Tuning an antibody against a pyridoxamine 5'-phosphate oxidase

The starting design was an antibody Fv that sat across a helix and the neighbouring strands and loops of pyridoxamine 5'-phosphate oxidase from Actinoallomurus. All interfaces here were computer models, and the effects on binding were predicted from them, not measured.

Target sequence: MSSTADGGGGLGRRQCLTLLATVPIGRIVHTDRALPAVTPVTFVLDGDVVTVHAEPTLGAAIGGSIVAFQADDVDPRTMTGWSVTVIGRALFTGGPIPRPCSGPPGRPPALRIPVQHTSGMRLGPR

Starting design: VH: QVQLVQSGAEVKKPGASVKVSCKGSGYTFTDYVVHWVRQAPGQRLEWIGEIIAAFDIKKYNQKFKGRVTLTVDISASTAYMELSSLRSEDTAVYYCARWDAIGIRKESGIWGQGTLVTVSS VL: DVVMTQSPLSLPVTPGEPASISCRSSQSFLSGGRPIVVNWYLQKPGQSPQLLIYGNSYRASGVPDRFSGSGSGTDFTLKISRVEAEDVGVYYCMQVGNRQKTFGQGTKVEIK

Predicted structure:
Amino acid sequence: MSSTADGGGGLGRRQCLTLLATVPIGRIVHTDRALPAVTPVTFVLDGDVVTVHAEPTLGAAIGGSIVAFQADDVDPRTMTGWSVTVIGRALFTGGPIPRPCSGPPGRPPALRIPVQHTSGMRLGPR
Amino acid sequence: QVQLVQSGAEVKKPGASVKVSCKGSGYTFTDYVVHWVRQAPGQRLEWIGEIIAAFDIKKYNQKFKGRVTLTVDISASTAYMELSSLRSEDTAVYYCARWDAIGIRKESGIWGQGTLVTVSS
Amino acid sequence: DVVMTQSPLSLPVTPGEPASISCRSSQSFLSGGRPIVVNWYLQKPGQSPQLLIYGNSYRASGVPDRFSGSGSGTDFTLKISRVEAEDVGVYYCMQVGNRQKTFGQGTKVEIK
């Protein structure tokens, strides 16, 4: 067992969340029927929760599972940038509630991934 | 209460430079990205660039690269936009904004009050 | 460069009626194959812009339910289900990229 902070300049949790806030698209890395799957998504951070507008089929496929969410930004001229991966248990919430005369419509479908672990690195020589 | 307060209006001659300040309060300055946007009279909004204070990471609209410099003073919780080699078409209201809707926060963006920069001979 | 084109540019409305604003991008994808992502802003007379919709379809905090966004690919739409007098102003779409952000021309919504 060793502790190291040198995964390409090792980034703390707050730094990772700040960087995630600067891009509109990431990827959910999950398991679909025992196979790895990567699903590109638009997202927002709500505090320390990754929130994704997801179709019900995606929500049903991965709700309750541990997933990774990854985003990055690389300047192609300098080959410098960053990559951030977060891990958490995905929760699928929202979507139309099938209730006769039960009041206002349900909330929009959302997949929420509370950030339980972060891993971030700067990319390139500088 | 979260606020962005900008410096006052400026009148400049062509060829001069202007530096607009944007002081943030009510939040942790290093946790957010500051964007700069301008609006010339009767024209659309135009994104100038952004700065990520914690990392000194800057992105510029290529239209302005070479004339715009974005900086921060973390201890003063203040962002600055400097535009050099001013021309009459640079006459505009310049806004700073904390665009919290991308990524980390889904709140309505917090914008400064705007700074009118007038370039005339 | 991505160009965002709004339609209509002027939209007179009667309070209580629906309104719809279109925003079209000149490209299907940004470089690197990233899809177009759009935010919508309202600039009320004499005010700074305010965010209405982000990430194509997410409503910003405090924005009334009558505002909705949709679209993908090159075509994006802002809808107001029932226009109120306070909704007047200029509406902008903005393409959100990692290194590029581009506003449309604006759509002026006014009471007829």

Residues are numbered sequentially along each chain. The heavy chain covered the target helix: heavy Phe55 lay against Gln15, Thr18 and Leu19, heavy Val33 and Ile52 met Thr22, and heavy Asp31 paired with Arg14. Light Val37 rested on target Pro24 and Ile25, light Tyr54 on target Val44, and light Tyr58 on target His53. Heavy Lys59 and light Arg99 both formed salt bridges with target Asp73.

1. Heavy Gly103Ile and Ile104Leu, in CDR-H3, gave a large predicted loss against the starting design. Gly103 had grazed target Ala21, Leu45 and Asp46, and Ile104 only Asp46. The variant could not be placed reliably. Replacing glycine may have crowded or stiffened the loop, though neither substitution was tested alone.

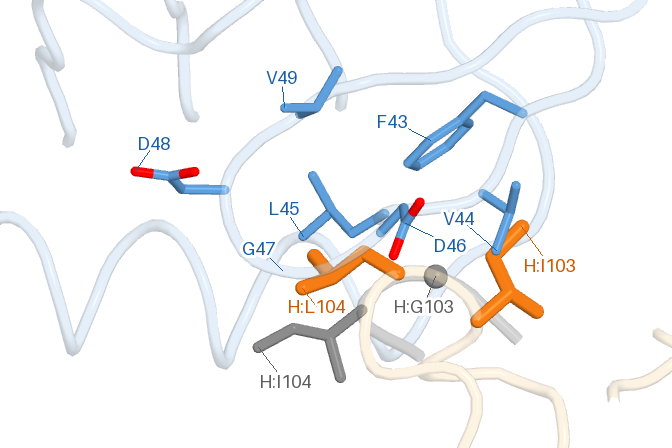
Heavy Gly103Ile and Ile104Leu overlaid on the earlier pose near target Leu45 and Asp46, with old side chains gray, new ones orange and target residues blue. The close-ups each come from a single predicted structure, whose polar contacts are dashed; the text counts only contacts that most of the models share.

2. With heavy Ile52Leu in CDR-H2 and Ile102Val in CDR-H3, predicted affinity increased. The pose shifted, and heavy position 52 moved from target Thr22 to Thr18. Val102 packed against target Pro24, where the isoleucine had only brushed Ala21. Heavy Ile104 also reached target Val44, while light Asn98 left target Val23. Together, these small changes in hydrophobic shape probably seated the antibody better. This design became the parent sequence.

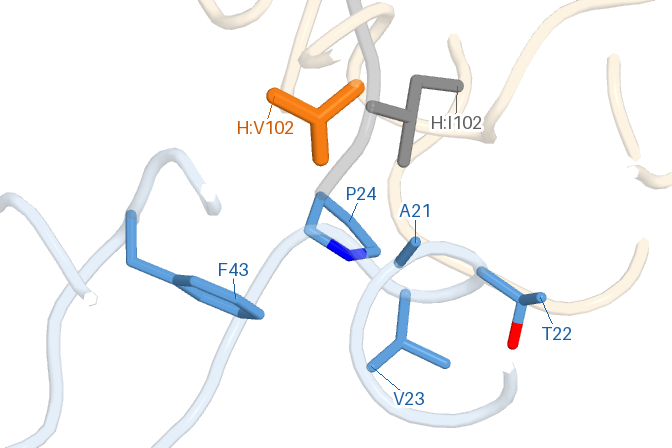
Heavy Ile102Val beside target Ala21 and Pro24.

3. Heavy Val33Ser in CDR-H1 and Ile104Lys in CDR-H3 brought a predicted gain. Ser33 gave up the contact with target Thr22, and Lys104 traded packing on target Val44 for a backbone-to-backbone hydrogen bond with Gly47. Light Tyr58 added packing against target Thr42 and a hydrogen bond to its backbone. The benefit may therefore have come from loop positioning more than from the new charge. Both substitutions joined the parent sequence.

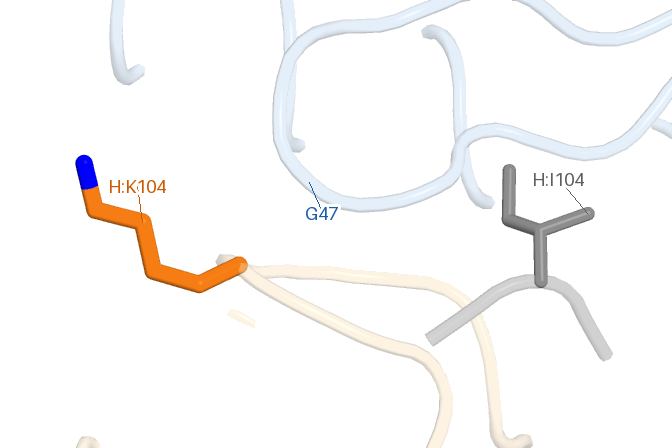
Heavy Ile104Lys near target Gly47, with the old binder overlaid on the new pose.

4. Pairing heavy Lys59Gln in CDR-H2 with light Val37Asn in CDR-L1 sharply decreased predicted affinity. Lys59 had paired with target Asp73, and Val37 had covered target Pro24, Ile25 and Thr42. No trustworthy pose emerged. Either losing the salt bridge or putting a polar amide on a largely hydrophobic patch could have been responsible.

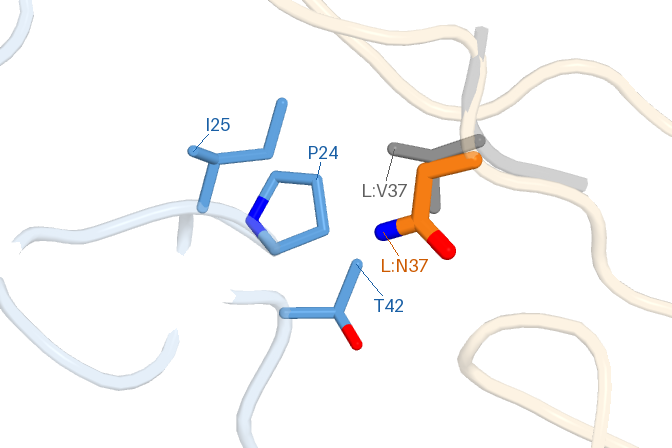
Light Val37Asn overlaid on the earlier pose beside target Pro24, Ile25 and Thr42.

5. Heavy Leu52Asp alone produced a large predicted loss. The leucine had rested against target Thr18, whereas the variant's placement was uncertain. Both isoleucine and leucine had packed against this helix, which suggested a site where a short, charged side chain would shed water with little in return.

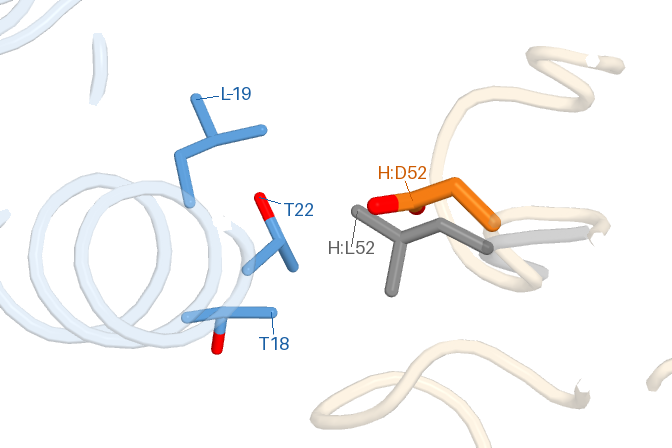
Heavy Leu52Asp overlaid on the earlier pose near target Thr18, Leu19 and Thr22.

6. After light Tyr58Ala in CDR-L2 and Arg99Pro in CDR-L3, predicted affinity decreased steeply. Tyr58 had lain across target Thr42, Phe43, Val44 and His53, hydrogen bonding to the backbones of Thr42 and His53. Arg99 had formed salt bridges with target Asp73 and Asp75. Alanine and proline could supply neither the aromatic ring nor the charge, a likely reason that no dependable pose was found.

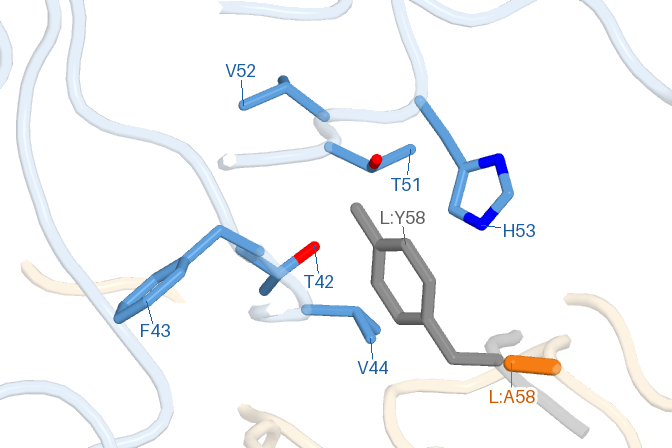
Light Tyr58Ala beside target Thr42, Phe43, Val44 and His53.

7. Light Tyr58Lys, on its own, led to a large predicted loss. In place of the tyrosine's broad packing and backbone hydrogen bonds, the lysine merely skimmed target Val44, and the pose shifted. A flexible, charged chain was apparently a poor stand-in for a flat ring tipped with a hydroxyl.

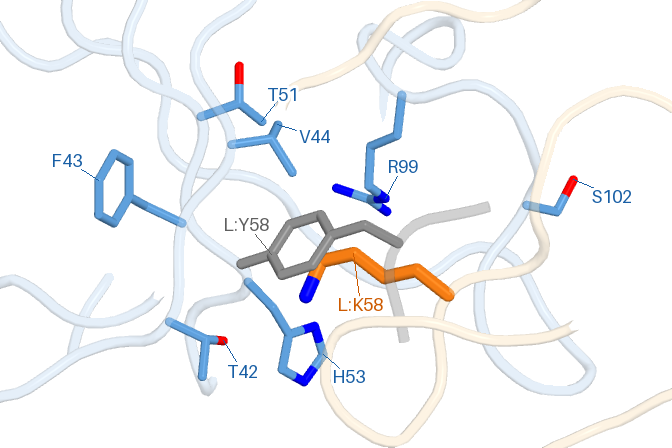
Light Tyr58Lys with target Thr42, Val44 and His53.

8. Heavy Phe55Leu in CDR-H2 and Arg105Asp in CDR-H3 decreased predicted affinity. Phe55 had packed against target Gln15, Thr18, Leu19 and Arg122. Leucine kept Gln15 and Leu19 and made a backbone hydrogen bond to Arg122, but lost Thr18. Asp105 lacked the arginine's faint contacts with target Asp46 and Gly47. Light Tyr58 also lost packing on target Thr42 and His53 as its loop picked up target Pro98 and Cys101, so the cost may have been spread across both chains.

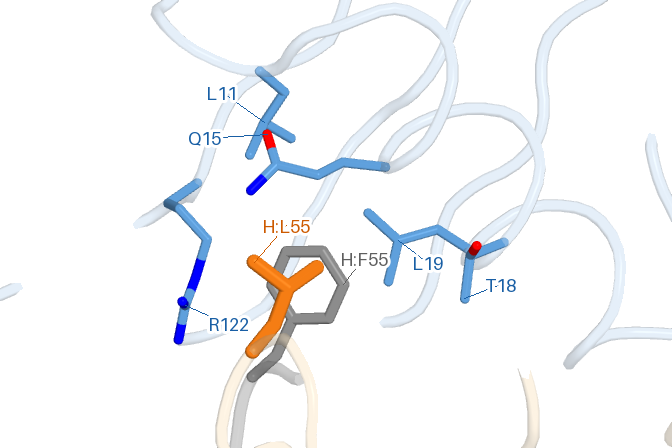
Heavy Phe55Leu among target Gln15, Thr18, Leu19 and Arg122.

9. Heavy Arg105Tyr left predicted affinity about unchanged. The arginine had only brushed target Asp46 and Gly47, and the tyrosine made no lasting contact, so this side chain seemed to contribute little. The parent sequence kept its arginine.

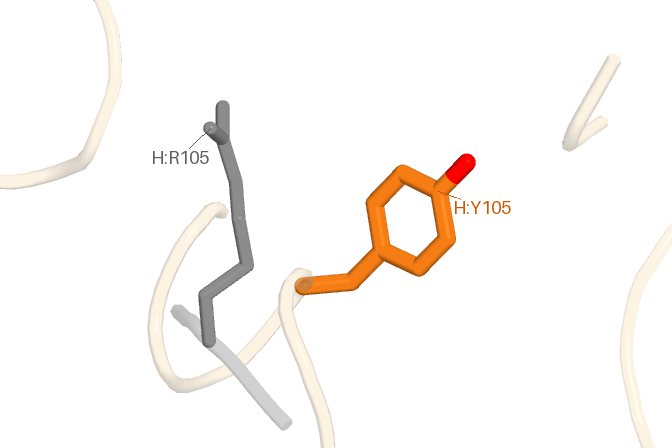
Heavy Arg105Tyr, with the old binder overlaid on the new pose and no target residue near enough to draw.

10. Heavy Ala101Val in CDR-H3, combined with light Tyr58Arg, gave a predicted loss. Val101 turned a marginal touch on target Ala21 into packing, and light CDR-L3 gained contacts with target Val23, Pro24 and Asp72. Arg58, however, kept only target Val44 from the tyrosine's footprint. The new contacts probably could not make up for the missing ring and its hydrogen bonds.

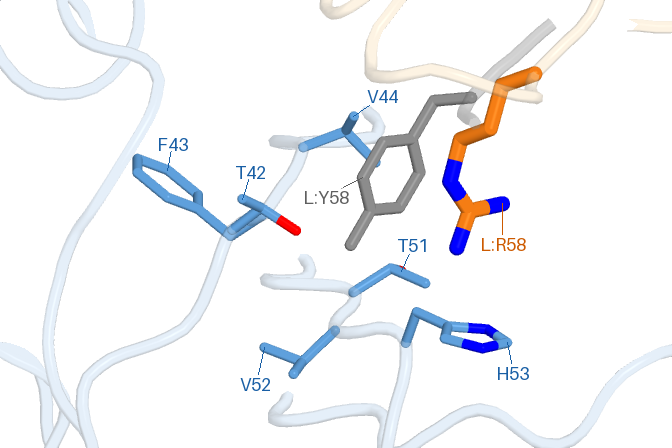
Light Tyr58Arg near target Thr42, Val44 and His53.

11. When heavy Phe55Leu accompanied light Tyr58Arg, predicted affinity decreased. Leu55 held on to target Gln15, Leu19 and Arg122 but again lost Thr18, and Arg58 again packed only against target Val44. Both aromatic rings seemed to cover more surface than their replacements, although their shares of the loss could not be separated.

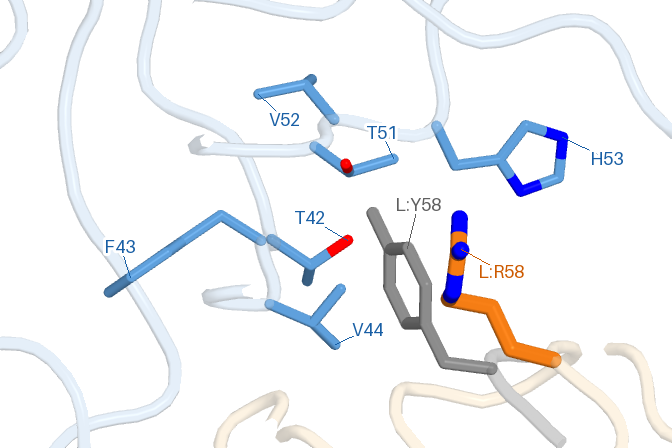
Light Tyr58Arg alongside target Thr42 to Val44 and Thr51 to His53.

12. Heavy Ile57Val, in CDR-H2, resulted in a large predicted loss. The isoleucine had lightly touched target Leu19, Trp82 and Arg122, and the valine made no stable contact. That local change hardly explained the size of the effect. Across the interface, light Tyr58 lost both hydrogen bonds to the target backbone, even as the light chain gained some packing, so the effect may have been indirect.

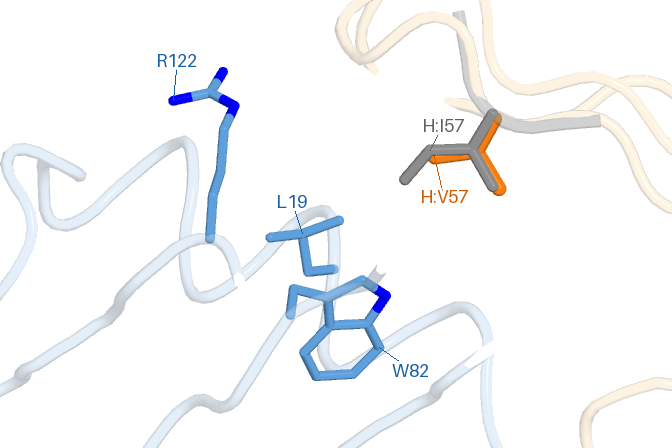
Heavy Ile57Val near target Leu19, Trp82 and Arg122.

13. Light Gly97Ser and Lys101His, both in CDR-L3, made no appreciable difference to predicted affinity. Light position 97 still only grazed target Pro24, and position 101 had no steady contact before or after. Light Tyr58 lost its hold on target Thr42, perhaps offset by new CDR-L3 contacts with target Val23, Pro24 and Asp72. Neither substitution was kept.

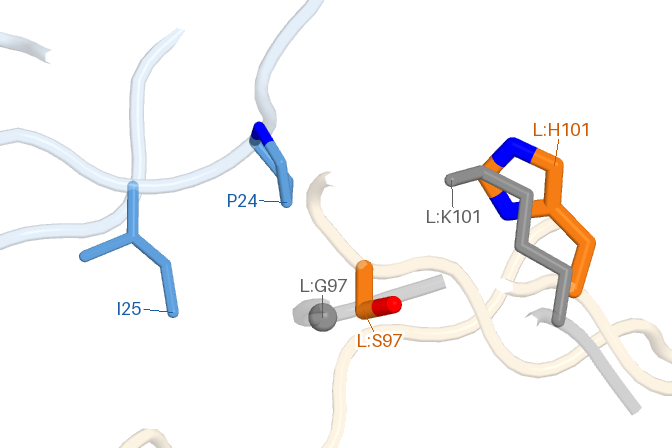
Light Gly97Ser and Lys101His with target Pro24 and Ile25.

14. Heavy Phe55Tyr, together with light Val96Ser in CDR-L3, greatly decreased predicted affinity. Tyr55 met the same target residues as the phenylalanine, and Ser96 brushed target Pro24 as the valine had, so the contacts did not explain the result. Both substitutions added a hydroxyl near hydrophobic surface, which may have been costly to bury.

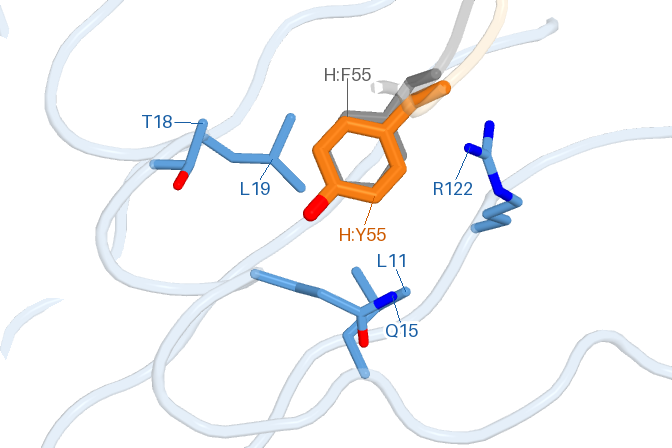
Heavy Phe55Tyr beside target Gln15, Thr18, Leu19 and Arg122.

15. The framework substitution light Tyr54Arg increased predicted affinity. The tyrosine had packed against target Pro24 and Val44 and hydrogen bonded to the backbone of Val23, while the arginine kept only Val44. These contacts did not account for the gain, though longer-range attraction to acidic residues such as target Asp46 was one possibility. Arg54 was carried into the parent sequence.

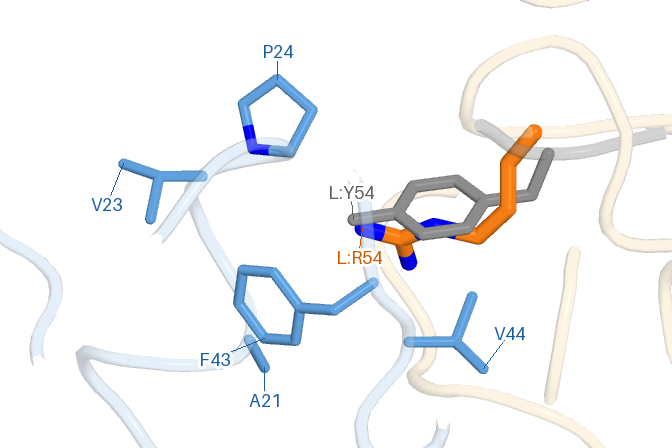
Light Tyr54Arg near target Val23, Pro24 and Val44.

16. Heavy Asp31Trp in CDR-H1 and light Arg99Lys in CDR-L3 brought a large predicted loss. Asp31 had paired with target Arg14, and Arg99 with target Asp73 and Asp75. The variant had no convincing pose. Tryptophan removed a complementary charge, and lysine may have spanned the two aspartates less well than arginine's broad tip, but neither was tested separately.

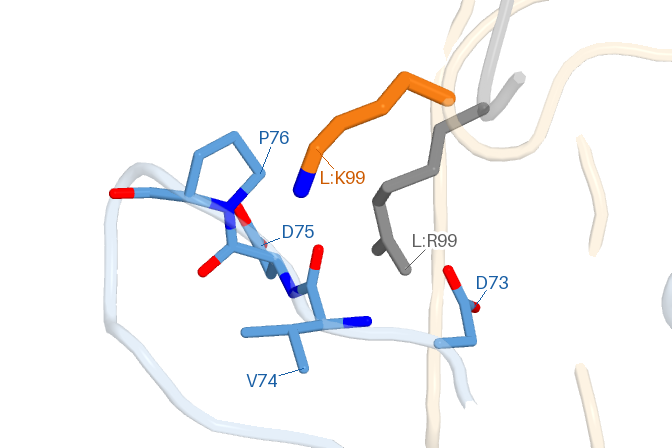
Light Arg99Lys overlaid on the earlier pose near target Asp73 and Asp75.

Design 15 was the best overall, with a large predicted gain over the start. It carried heavy Val33Ser, Ile52Leu, Ile102Val and Ile104Lys, plus light Tyr54Arg.

Final design: VH: QVQLVQSGAEVKKPGASVKVSCKGSGYTFTDYSVHWVRQAPGQRLEWIGEILAAFDIKKYNQKFKGRVTLTVDISASTAYMELSSLRSEDTAVYYCARWDAVGKRKESGIWGQGTLVTVSS VL: DVVMTQSPLSLPVTPGEPASISCRSSQSFLSGGRPIVVNWYLQKPGQSPQLLIRGNSYRASGVPDRFSGSGSGTDFTLKISRVEAEDVGVYYCMQVGNRQKTFGQGTKVEIK

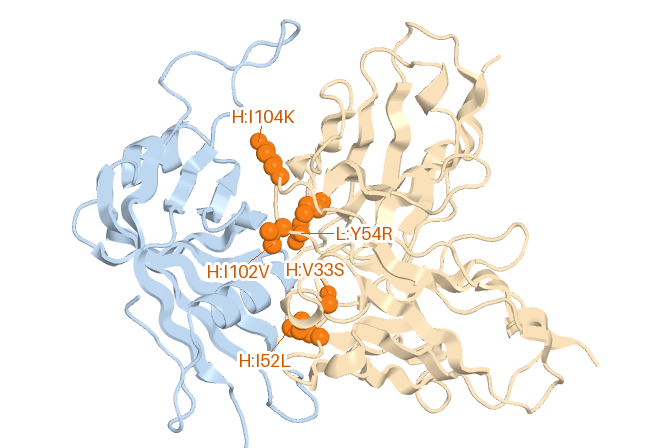
The whole final complex, with the target pale blue, the binder pale orange and side chains that differ from the start as orange spheres.

Against this target, the predictions favored a tyrosine at light 58, lying across the strands and hydrogen bonding to the target backbone at Thr42 and His53. Along the helix they favored hydrophobic side chains: leucine at heavy 52, isoleucine at heavy 57 and probably phenylalanine at heavy 55. Arginine was preferred to tyrosine at light 54, beside target Val44. Evidence from paired substitutions also supported valine at light 37 over target Pro24 and Ile25, along with matched charges: heavy Asp31 for target Arg14, and heavy Lys59 and light Arg99 for the acidic patch around target Asp73.

The clearest things to avoid, by these predictions, were aspartate at heavy 52, lysine at light 58 and even a small trim to valine at heavy 57. Bulk at heavy 103 and added polarity on the hydrophobic contacts also looked risky, though those changes were only ever seen in pairs.